Client: The target is the flagellar assembly protein FliW from Bacillaceae: MRITTKYHGEVDINPEQILLFPKGIPAFEEETQYTLLPFPNNDWFQILQSTNNPQLGFVTISPFVFFNDYDFLLDDASMEQLGYPSEGSIEILSILTVRDPFEDSTLNLQAPLVINRNEKIGKQLILNDTHYRIRHKISAN

The starting nanobody is: QLQLVESGGGLVQAGGSMRLSCAASRNIENDQMGWHRQAPGKQRELVAKIFYTVPHYADSVKGRFTISRDNTKNTVYLQMNSLKVEDTAVYYCAAALGMRRWGYWGQGTQVTVSS

Structure prediction before any mutation:
């Protein structure tokens, strides 16, 4: 299937790569279908791209690259909404705001993206009652 | 497909300095690179890691050790200052394989800090 993207132009994707976000992402609740597009020559950054809205793509990276002790619990409701993922099927990504210089870039640690890759279901969590912030500078690790 | 070779280890007195080098067999510009160490009878532990220009340090070495990289030489360095006897260990260079794992390892270099 061919889609138009924010950063990659037109790309052909396998429909089996589509991730469902049944409740969307906060502020974008109507967009429920996404795919992860890697950067060329870089396995660390991925674009979470809406398959239906070309202008909607989030730059993401594993928060553990910068914040070794990052941790949170999935509550029972989130486990159910993600299809009761096994530990090995979970991928955690954070939205990155890229800055120049790169050290000034920030991660949204307050609202991780949690993906069950086996069931192809995703959800953005909102972490309350933590010290994690929406603009957590990557150099302050 | 990625080989890592450490050098620069040896014997040093407490309070001294030492610089370890890790030569990579290919360009590592986009890789997450790190140094780990294993003291006798202890588990291997992360000492420092670097992704692009952003380092991270274990609390036990913060302020004393500096990780750096020279991408033109495919080399990662660990500058170790104010060495303590508890820094005695085999030091390993590593590169991450995927998001959660250190998948490529060097053979290690011994660092011995004497009092």
């Amino acid at each position: 299937m061919r889609i138009t993207t924010k950063y990659h132009g037109e790309v052909d994707i396998n429909p089996e790569q589509i991730l469902l976000f049944p409740k969307g992402i906060p502020a974008f609740e109507e967009e429920t279908q996404y795919t992860l597009l890697p950067f060329p020559n870089n396995d660390w950054f991925q674009i979470l791209q809406s398959t239906n809205n070309p202008q909607l793509g989030f730059v993401t990276i594993s928060p553990f690259v910068f914040f070794n002790d990052y941790d949170f619990l999935l509550d029972d409701a989130s486990m159910e909404q993600l299809g009761y993922p096994s530990e090995g099927s979970i991928e955690i990504l954070s939205i990155l705001t890229v800055r120049d210089p790169f050290e000034d870039s920030t991660l949204n640690l307050q609202a991780p993206l949690v993906i069950n890759r086996n069931e192809k279901i995703g959800k953005q969590l909102i972490l309350n009652d933590t010290h994690y912030r929406i603009r957590h500078k990557i150099s302050a690790n | 497909q990625l080989q890592l070779v450490e050098s620069g280890g040896g014997l040093v007195q407490a309070g001294g300095s030492m610089r370890l080098s890790c030569a990579a067999s290919r360009n590592i510009e986009n890789d997450q690179m790190g140094w780990h160490r294993q003291a006798p009878g202890k588990q291997r532990e992360l000492v420092a890691k670097i992704f692009y220009t952003v380092p991270h340090y274990a609390d036990s070495v913060k302020g004393r050790f500096t990780i750096s990289r020279d991408n033109t030489k495919n080399t990662v360095y660990l500058q170790m200052n104010s060495l303590k006897v508890e820094d005695t260990a085999v030091y390993y260079c590593a590169a991450a394989l995927g998001m959660r794992r250190w998948g490529y390892w060097g053979q290690g270099t011994q660092v011995t800090v004497s009092s």

Consultant: All structures and binding effects here are computed estimates, untested by experiment.

Client: Numbering each chain sequentially, the binder's Thr53 in CDR2 hydrogen-bonds to target Glu103. Does the binder attach better after Thr53→Asn?

Consultant: No, it is predicted to attach about as before. Asparagine only grazes Glu103, which suggests the hydrogen bond is dispensable. The starting design remains our reference, the best so far.

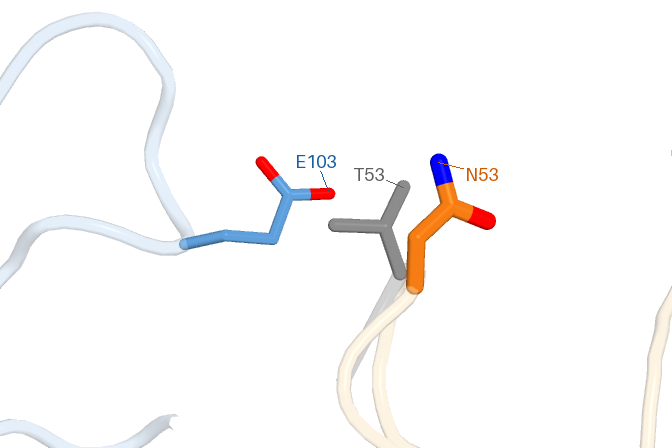
Thr53→Asn beside target Glu103, with the old side chain gray, the new one orange and target residues blue. In every panel, a dashed line is a polar contact in that particular model; the text follows the consensus of the predictions, so the two can differ.

Client: Thr53→Gly removes that hydrogen-bonding side chain altogether. How well does this candidate bind?

Consultant: Probably about as well as before, by the predictions, so the reference stays. Glycine hardly reaches Glu103, and the binder's Val54 loses contact with target Phe102, apparently at little cost.

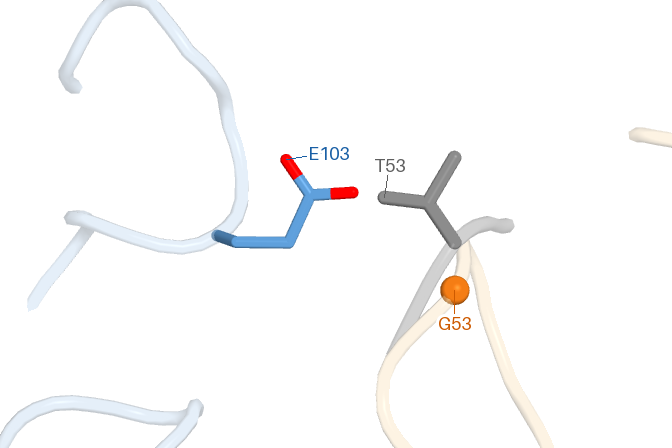
Thr53→Gly beside target Glu103.

Client: Rank Thr53→Pro, at that same contact with Glu103, against the reference. Which binds more strongly?

Consultant: The reference is predicted to, and the candidate has no reliably modelled placement. Since the side chain seems expendable, the likely trouble is that proline restricts the loop's backbone and removes its amide hydrogen.

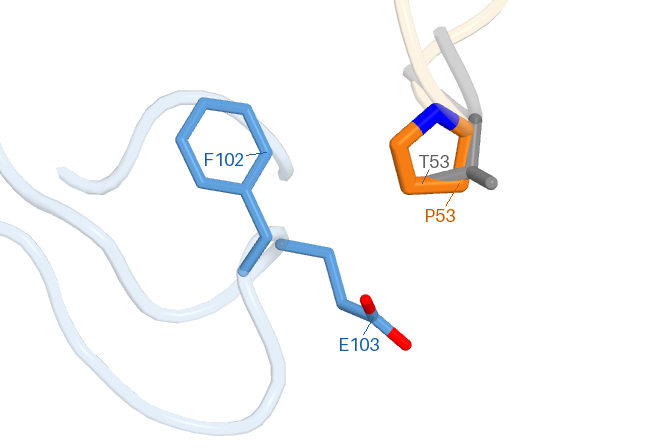
Thr53→Pro with target Phe102 and Glu103.

Client: In the binder's CDR3, Met99 rests against target Trp44 and Ser62. Imagine a version differing only by Met99→Trp. How would its affinity compare?

Consultant: Predicted affinity is roughly unchanged, so methionine stays. Tryptophan keeps Ser62 but trades Trp44 for target Phe64, and one hydrophobic contact may offset the other.

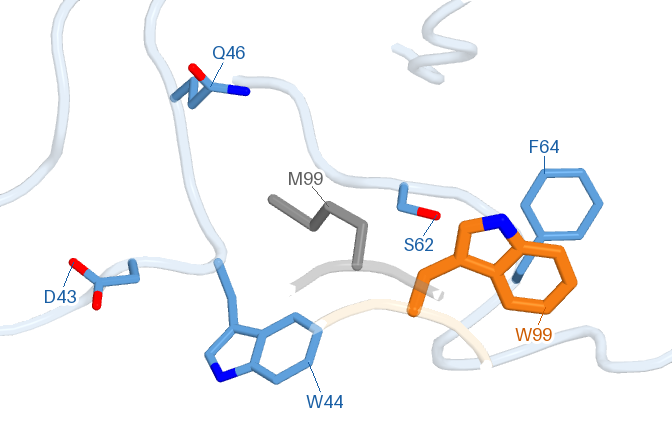
Met99→Trp with target Trp44, Ser62 and Phe64.

Client: The binder's Lys49, in CDR2, hydrogen-bonds to target Asn68 and the backbone of Phe64 and Val65. Evaluate Lys49→Phe: better, worse or equivalent?

Consultant: A worse binder in the predictions, with no dependable bound arrangement. Phenylalanine's side chain cannot donate hydrogen bonds, so it probably leaves those polar groups without a partner.

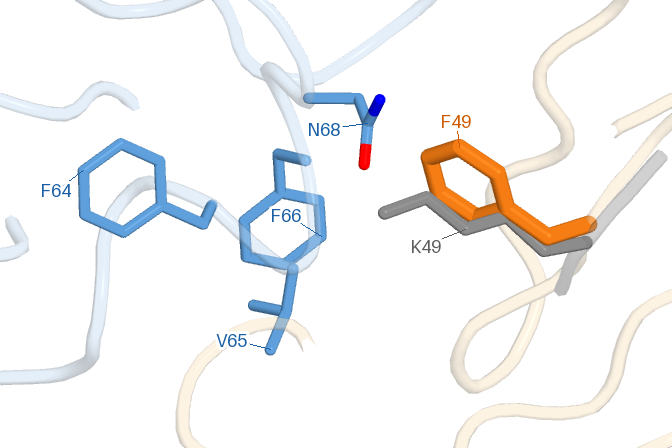
Lys49→Phe with target Phe64, Val65, Phe66 and Asn68.

Client: Val54 in CDR2 sits among target Phe66, Phe102, Glu103 and Ile138. Is the Val54→Met candidate predicted to bind more strongly?

Consultant: No, it is expected to bind more weakly. Its position on the target is uncertain, but a long, flexible methionine plausibly fits poorly where compact valine nestles.

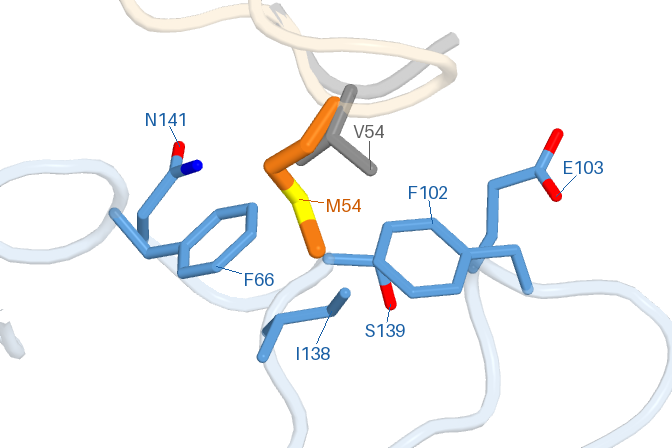
Val54→Met, overlaid on the reference's pose, with target Phe66, Phe102, Glu103 and Ile138.

Client: Back to the binder's Met99, against target Trp44 and Ser62. Does Met99→Leu make it attach better?

Consultant: No, computed binding is about as before, and the reference stands. Like tryptophan, leucine touches target Ser62 and Phe64, so this position seems to accept quite different hydrophobic shapes.

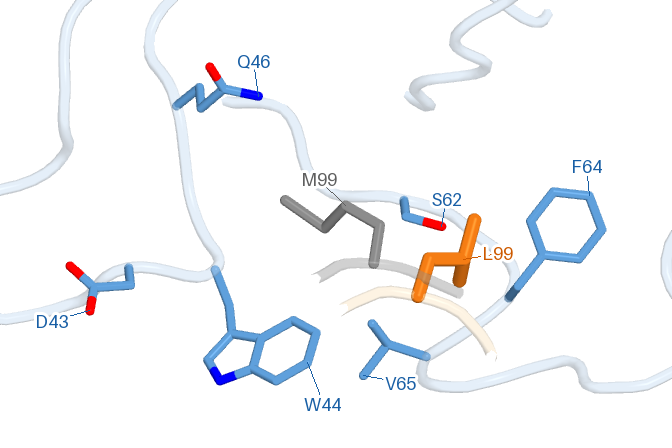
Met99→Leu with target Trp44, Ser62, Phe64 and Val65.

Client: Tyr52 in CDR2 hydrogen-bonds to target Asn42 and lies against Phe45 and Phe102. After Tyr52→Val, how well does the nanobody bind?

Consultant: Probably less well, according to the modelling, which settles on no trustworthy complex. Valine lacks both the hydroxyl and the ring, so it presumably cannot bridge Asn42 and the aromatic surface. Which loss matters more is unresolved.

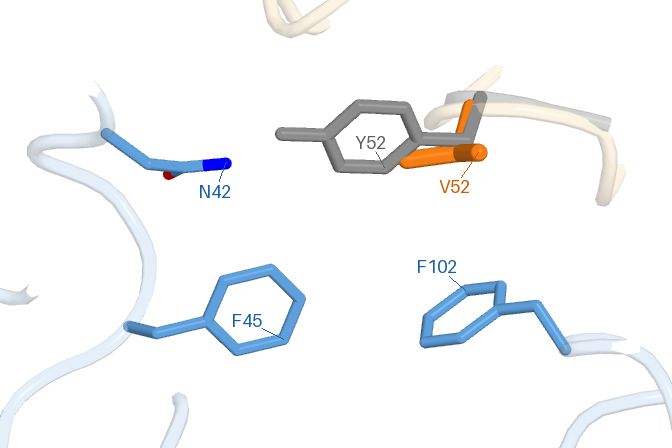
Tyr52→Val with target Asn42, Phe45 and Phe102.

Client: Lys49→Leu puts an aliphatic side chain where the binder's lysine bonds to target Asn68 and the nearby backbone. Which binds more strongly, candidate or reference?

Consultant: The reference, as predicted binding falls with leucine. The candidate cannot be placed with confidence. As with phenylalanine, hydrophobic bulk seems no substitute for lysine's amino group.

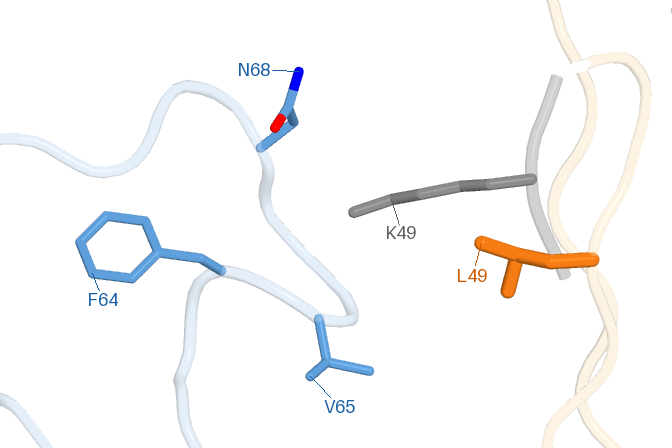
Lys49→Leu with target Phe64, Val65 and Asn68.

Client: Gln32 in CDR1 leans on target Trp44. If only Gln32→Val changes, how does affinity compare?

Consultant: Predicted affinity is higher, and this candidate becomes the reference. Valine still touches Trp44, while the binder's Met99 loses its contact with that ring. The contacts alone don't explain the gain, though a compact nonpolar group may be easier to bury against tryptophan than a flexible amide.

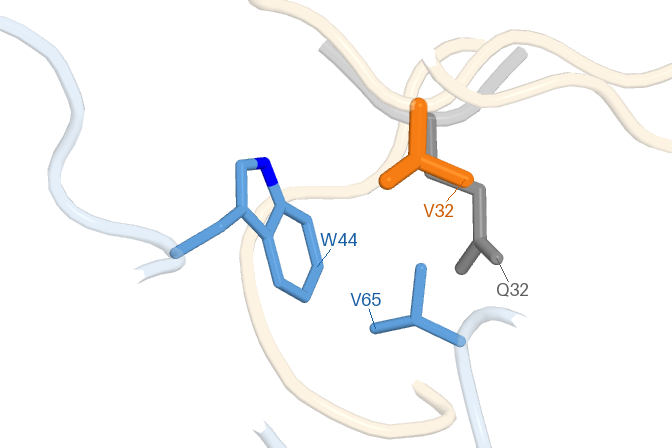
Gln32→Val with target Trp44 and Val65.

Client: In this reference, the binder's His56 in CDR2 lies against target Asn68. Is His56→Val better, worse or equivalent?

Consultant: A far better binder by prediction, so Val56 joins Val32 in the reference. Valine contacts target Phe66 instead. It probably extends the hydrophobic cover that the binder's Phe51 and Val54 already give that ring.

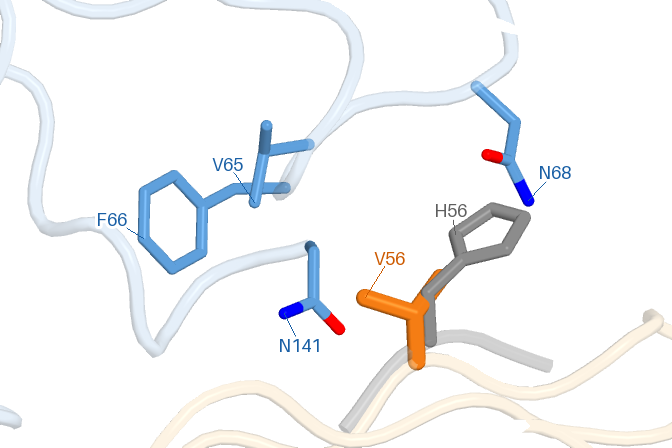
His56→Val with target Val65, Phe66, Asn68 and Asn141.

Client: Val54→Trp enlarges the binder residue lodged among target Phe66, Phe102, Glu103 and Ile138. Is it predicted to bind more strongly?

Consultant: No, its modelled binding is far weaker. Tryptophan retains those contacts except Glu103, and the binder's Val32 gains target Val65. However, the binder's Lys49 loses its bond to the Val65 backbone, Tyr52 leaves Phe102, and Thr53 loses its bond to Glu103. The large ring probably pushes CDR2 out of position.

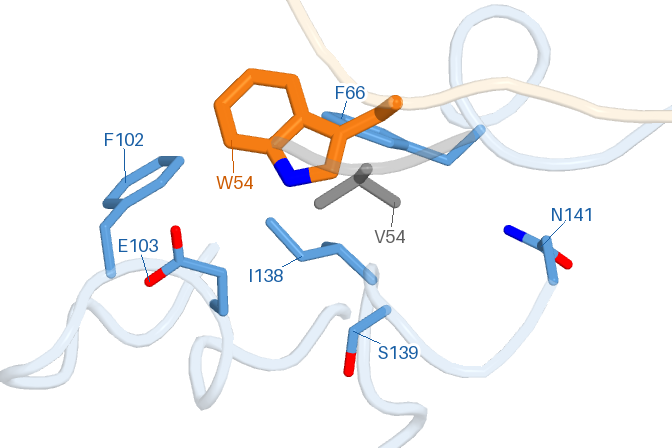
Val54→Trp with target Phe66, Phe102, Glu103 and Ile138.

Client: Arg100 in CDR3 only brushes target Phe64. Does the binder attach better after Arg100→Lys?

Consultant: No, it is expected to attach about as before, so arginine stays. Lysine makes fuller contact with Phe64, but the replacement conserves charge and that contact seems to add little.

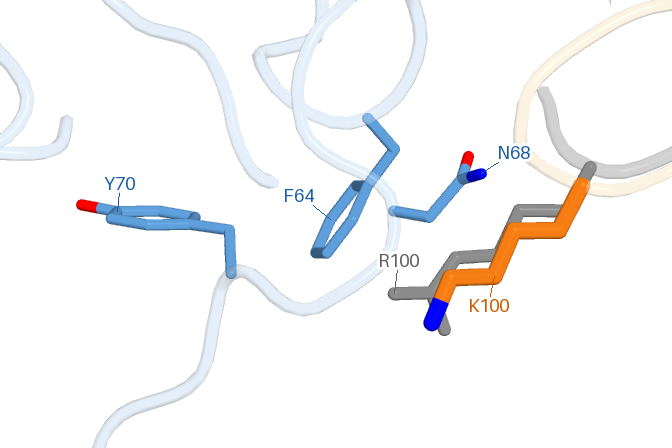
Arg100→Lys with target Phe64, Asn68 and Tyr70.

Client: The binder's Met99 now touches target Ser62 and Phe64. How well does it bind after Met99→Pro?

Consultant: Probably better than before, the predictions say, and the reference takes on Pro99. Proline keeps Ser62 and contacts target Trp44 in place of Phe64. Its ring often sits well against aromatic faces, and it may also stiffen CDR3 in a useful shape.

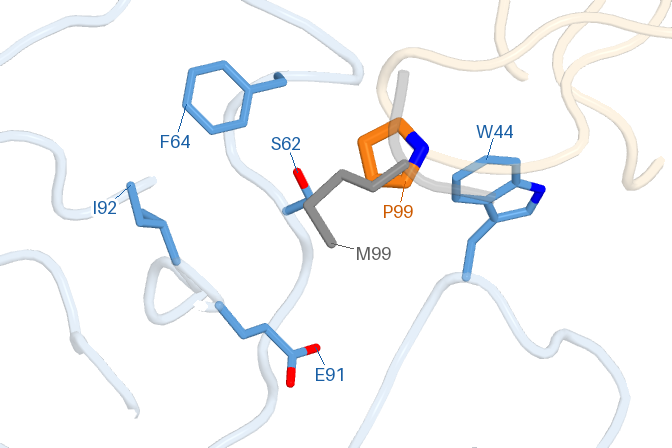
Met99→Pro with target Trp44, Ser62 and Phe64.

Client: Phe51 in CDR2 is surrounded by target Trp44, Phe45, Ile61, Val65 and Phe66. How does Phe51→Thr rank against the reference?

Consultant: The reference is predicted to bind far more strongly. No convincing bound structure emerges for the candidate. A small, polar threonine would likely leave this hydrophobic pocket largely empty.

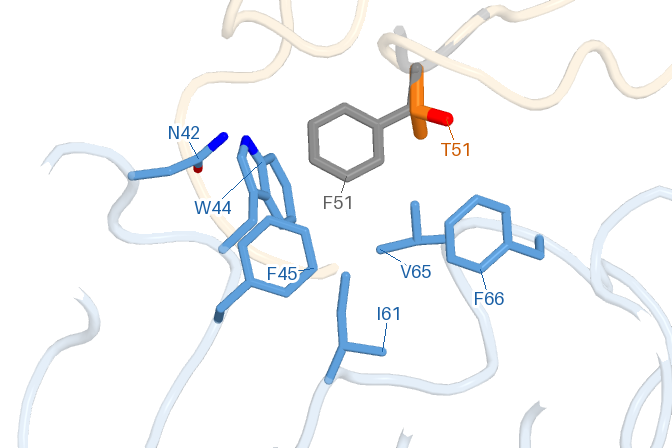
Phe51→Thr, overlaid on the reference's pose, with target Trp44, Phe45, Ile61, Val65 and Phe66.

Client: The binder's Lys49 still bonds to target Asn68 and the backbone of Phe64 and Val65. With Lys49→Trp as the only difference, how would affinity compare?

Consultant: Computed affinity is far lower. Tryptophan keeps a hydrogen bond to the Val65 backbone, loses the bond to Phe64 and merely rests against Asn68. Its rigid, neutral ring probably cannot serve several acceptors as lysine's charged tip does.

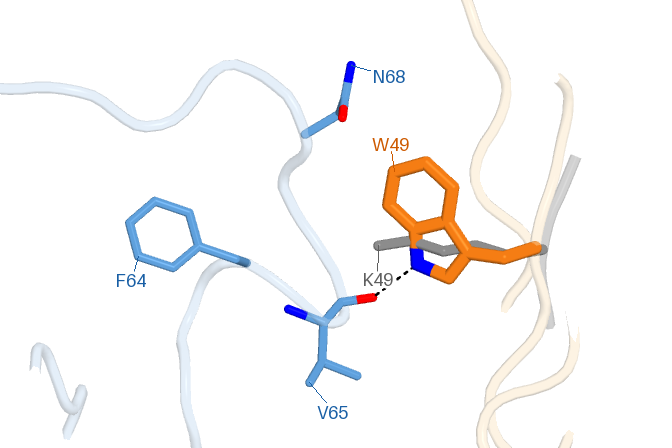
Lys49→Trp with target Phe64, Val65 and Asn68.

Client: The binder's Pro99 lies against target Trp44 and Ser62. Evaluate Pro99→Tyr: better, worse or equivalent?

Consultant: A worse binder, as modelled, so proline stays. Tyrosine touches target Ser62 and Phe64, as tryptophan and leucine do there. Giving up proline's rigidity, its fit against Trp44, or both may account for the drop.

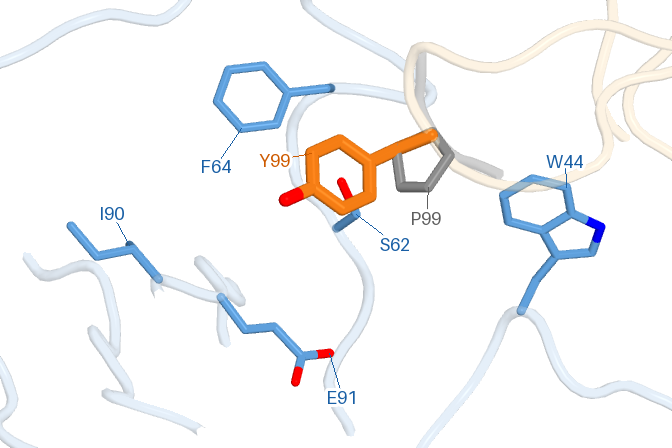
Pro99→Tyr with target Trp44, Ser62 and Phe64.

Client: Consider Val54→Pro, where the binder meets target Phe66, Phe102, Glu103 and Ile138. Is this candidate predicted to bind more strongly?

Consultant: No, it is predicted to bind far more weakly, and how it would dock is unclear. Proline is close to valine in size, so its shape and backbone constraints are likelier causes than bulk.

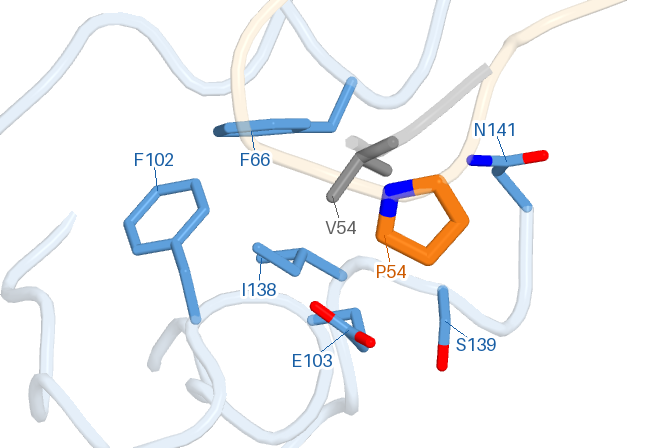
Val54→Pro, overlaid on the reference's pose, with target Phe66, Phe102, Glu103 and Ile138.

Client: Which candidate ranks highest overall?

Consultant: The one carrying Gln32→Val, His56→Val and Met99→Pro. It is predicted to bind far better than the start, and its interface is modelled with confidence.

Its sequence is: QLQLVESGGGLVQAGGSMRLSCAASRNIENDVMGWHRQAPGKQRELVAKIFYTVPVYADSVKGRFTISRDNTKNTVYLQMNSLKVEDTAVYYCAAALGPRRWGYWGQGTQVTVSS

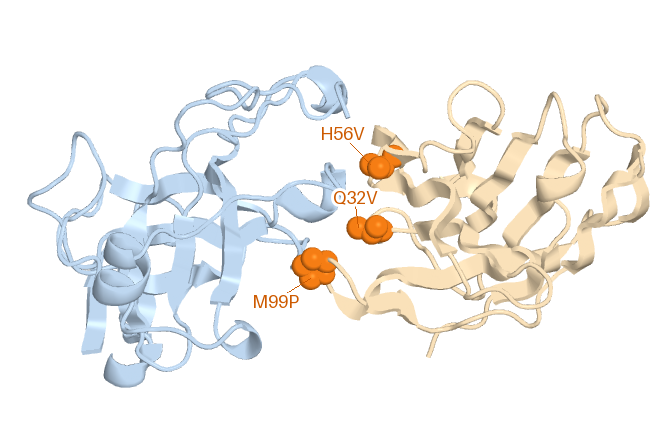
The whole final complex, with the target pale blue, the binder pale orange and side chains that differ from the start as orange spheres.

Client: What does this target want from a binder?

Consultant: The predictions favor a closely fitted hydrophobic surface centred on CDR2. On the binder, that means aromatic Phe51 in the pocket formed by target Trp44, Phe45, Ile61, Val65 and Phe66, with Tyr52 offering both a ring and a hydrogen bond. Compact Val54 and Val56 cover target Phe66, while Val32 and Pro99 meet target Trp44. The binder's Lys49 supplies the polar anchor, donating hydrogen bonds to the target's backbone and Asn68.

There is some freedom at binder position 53, which accepts asparagine or glycine, and at 100, which accepts lysine. In the framework, Lys62 bonds to the backbone of target Asn141 and Asp59 lies near the like-charged target Asp69, but no candidate tests either.

The predictions argue against hydrophobic replacements at binder position 49, small side chains in place of the rings at 51 and 52, and larger ones at 54. They favor proline at 99 in CDR3, but keep it out of positions 53 and 54 in CDR2.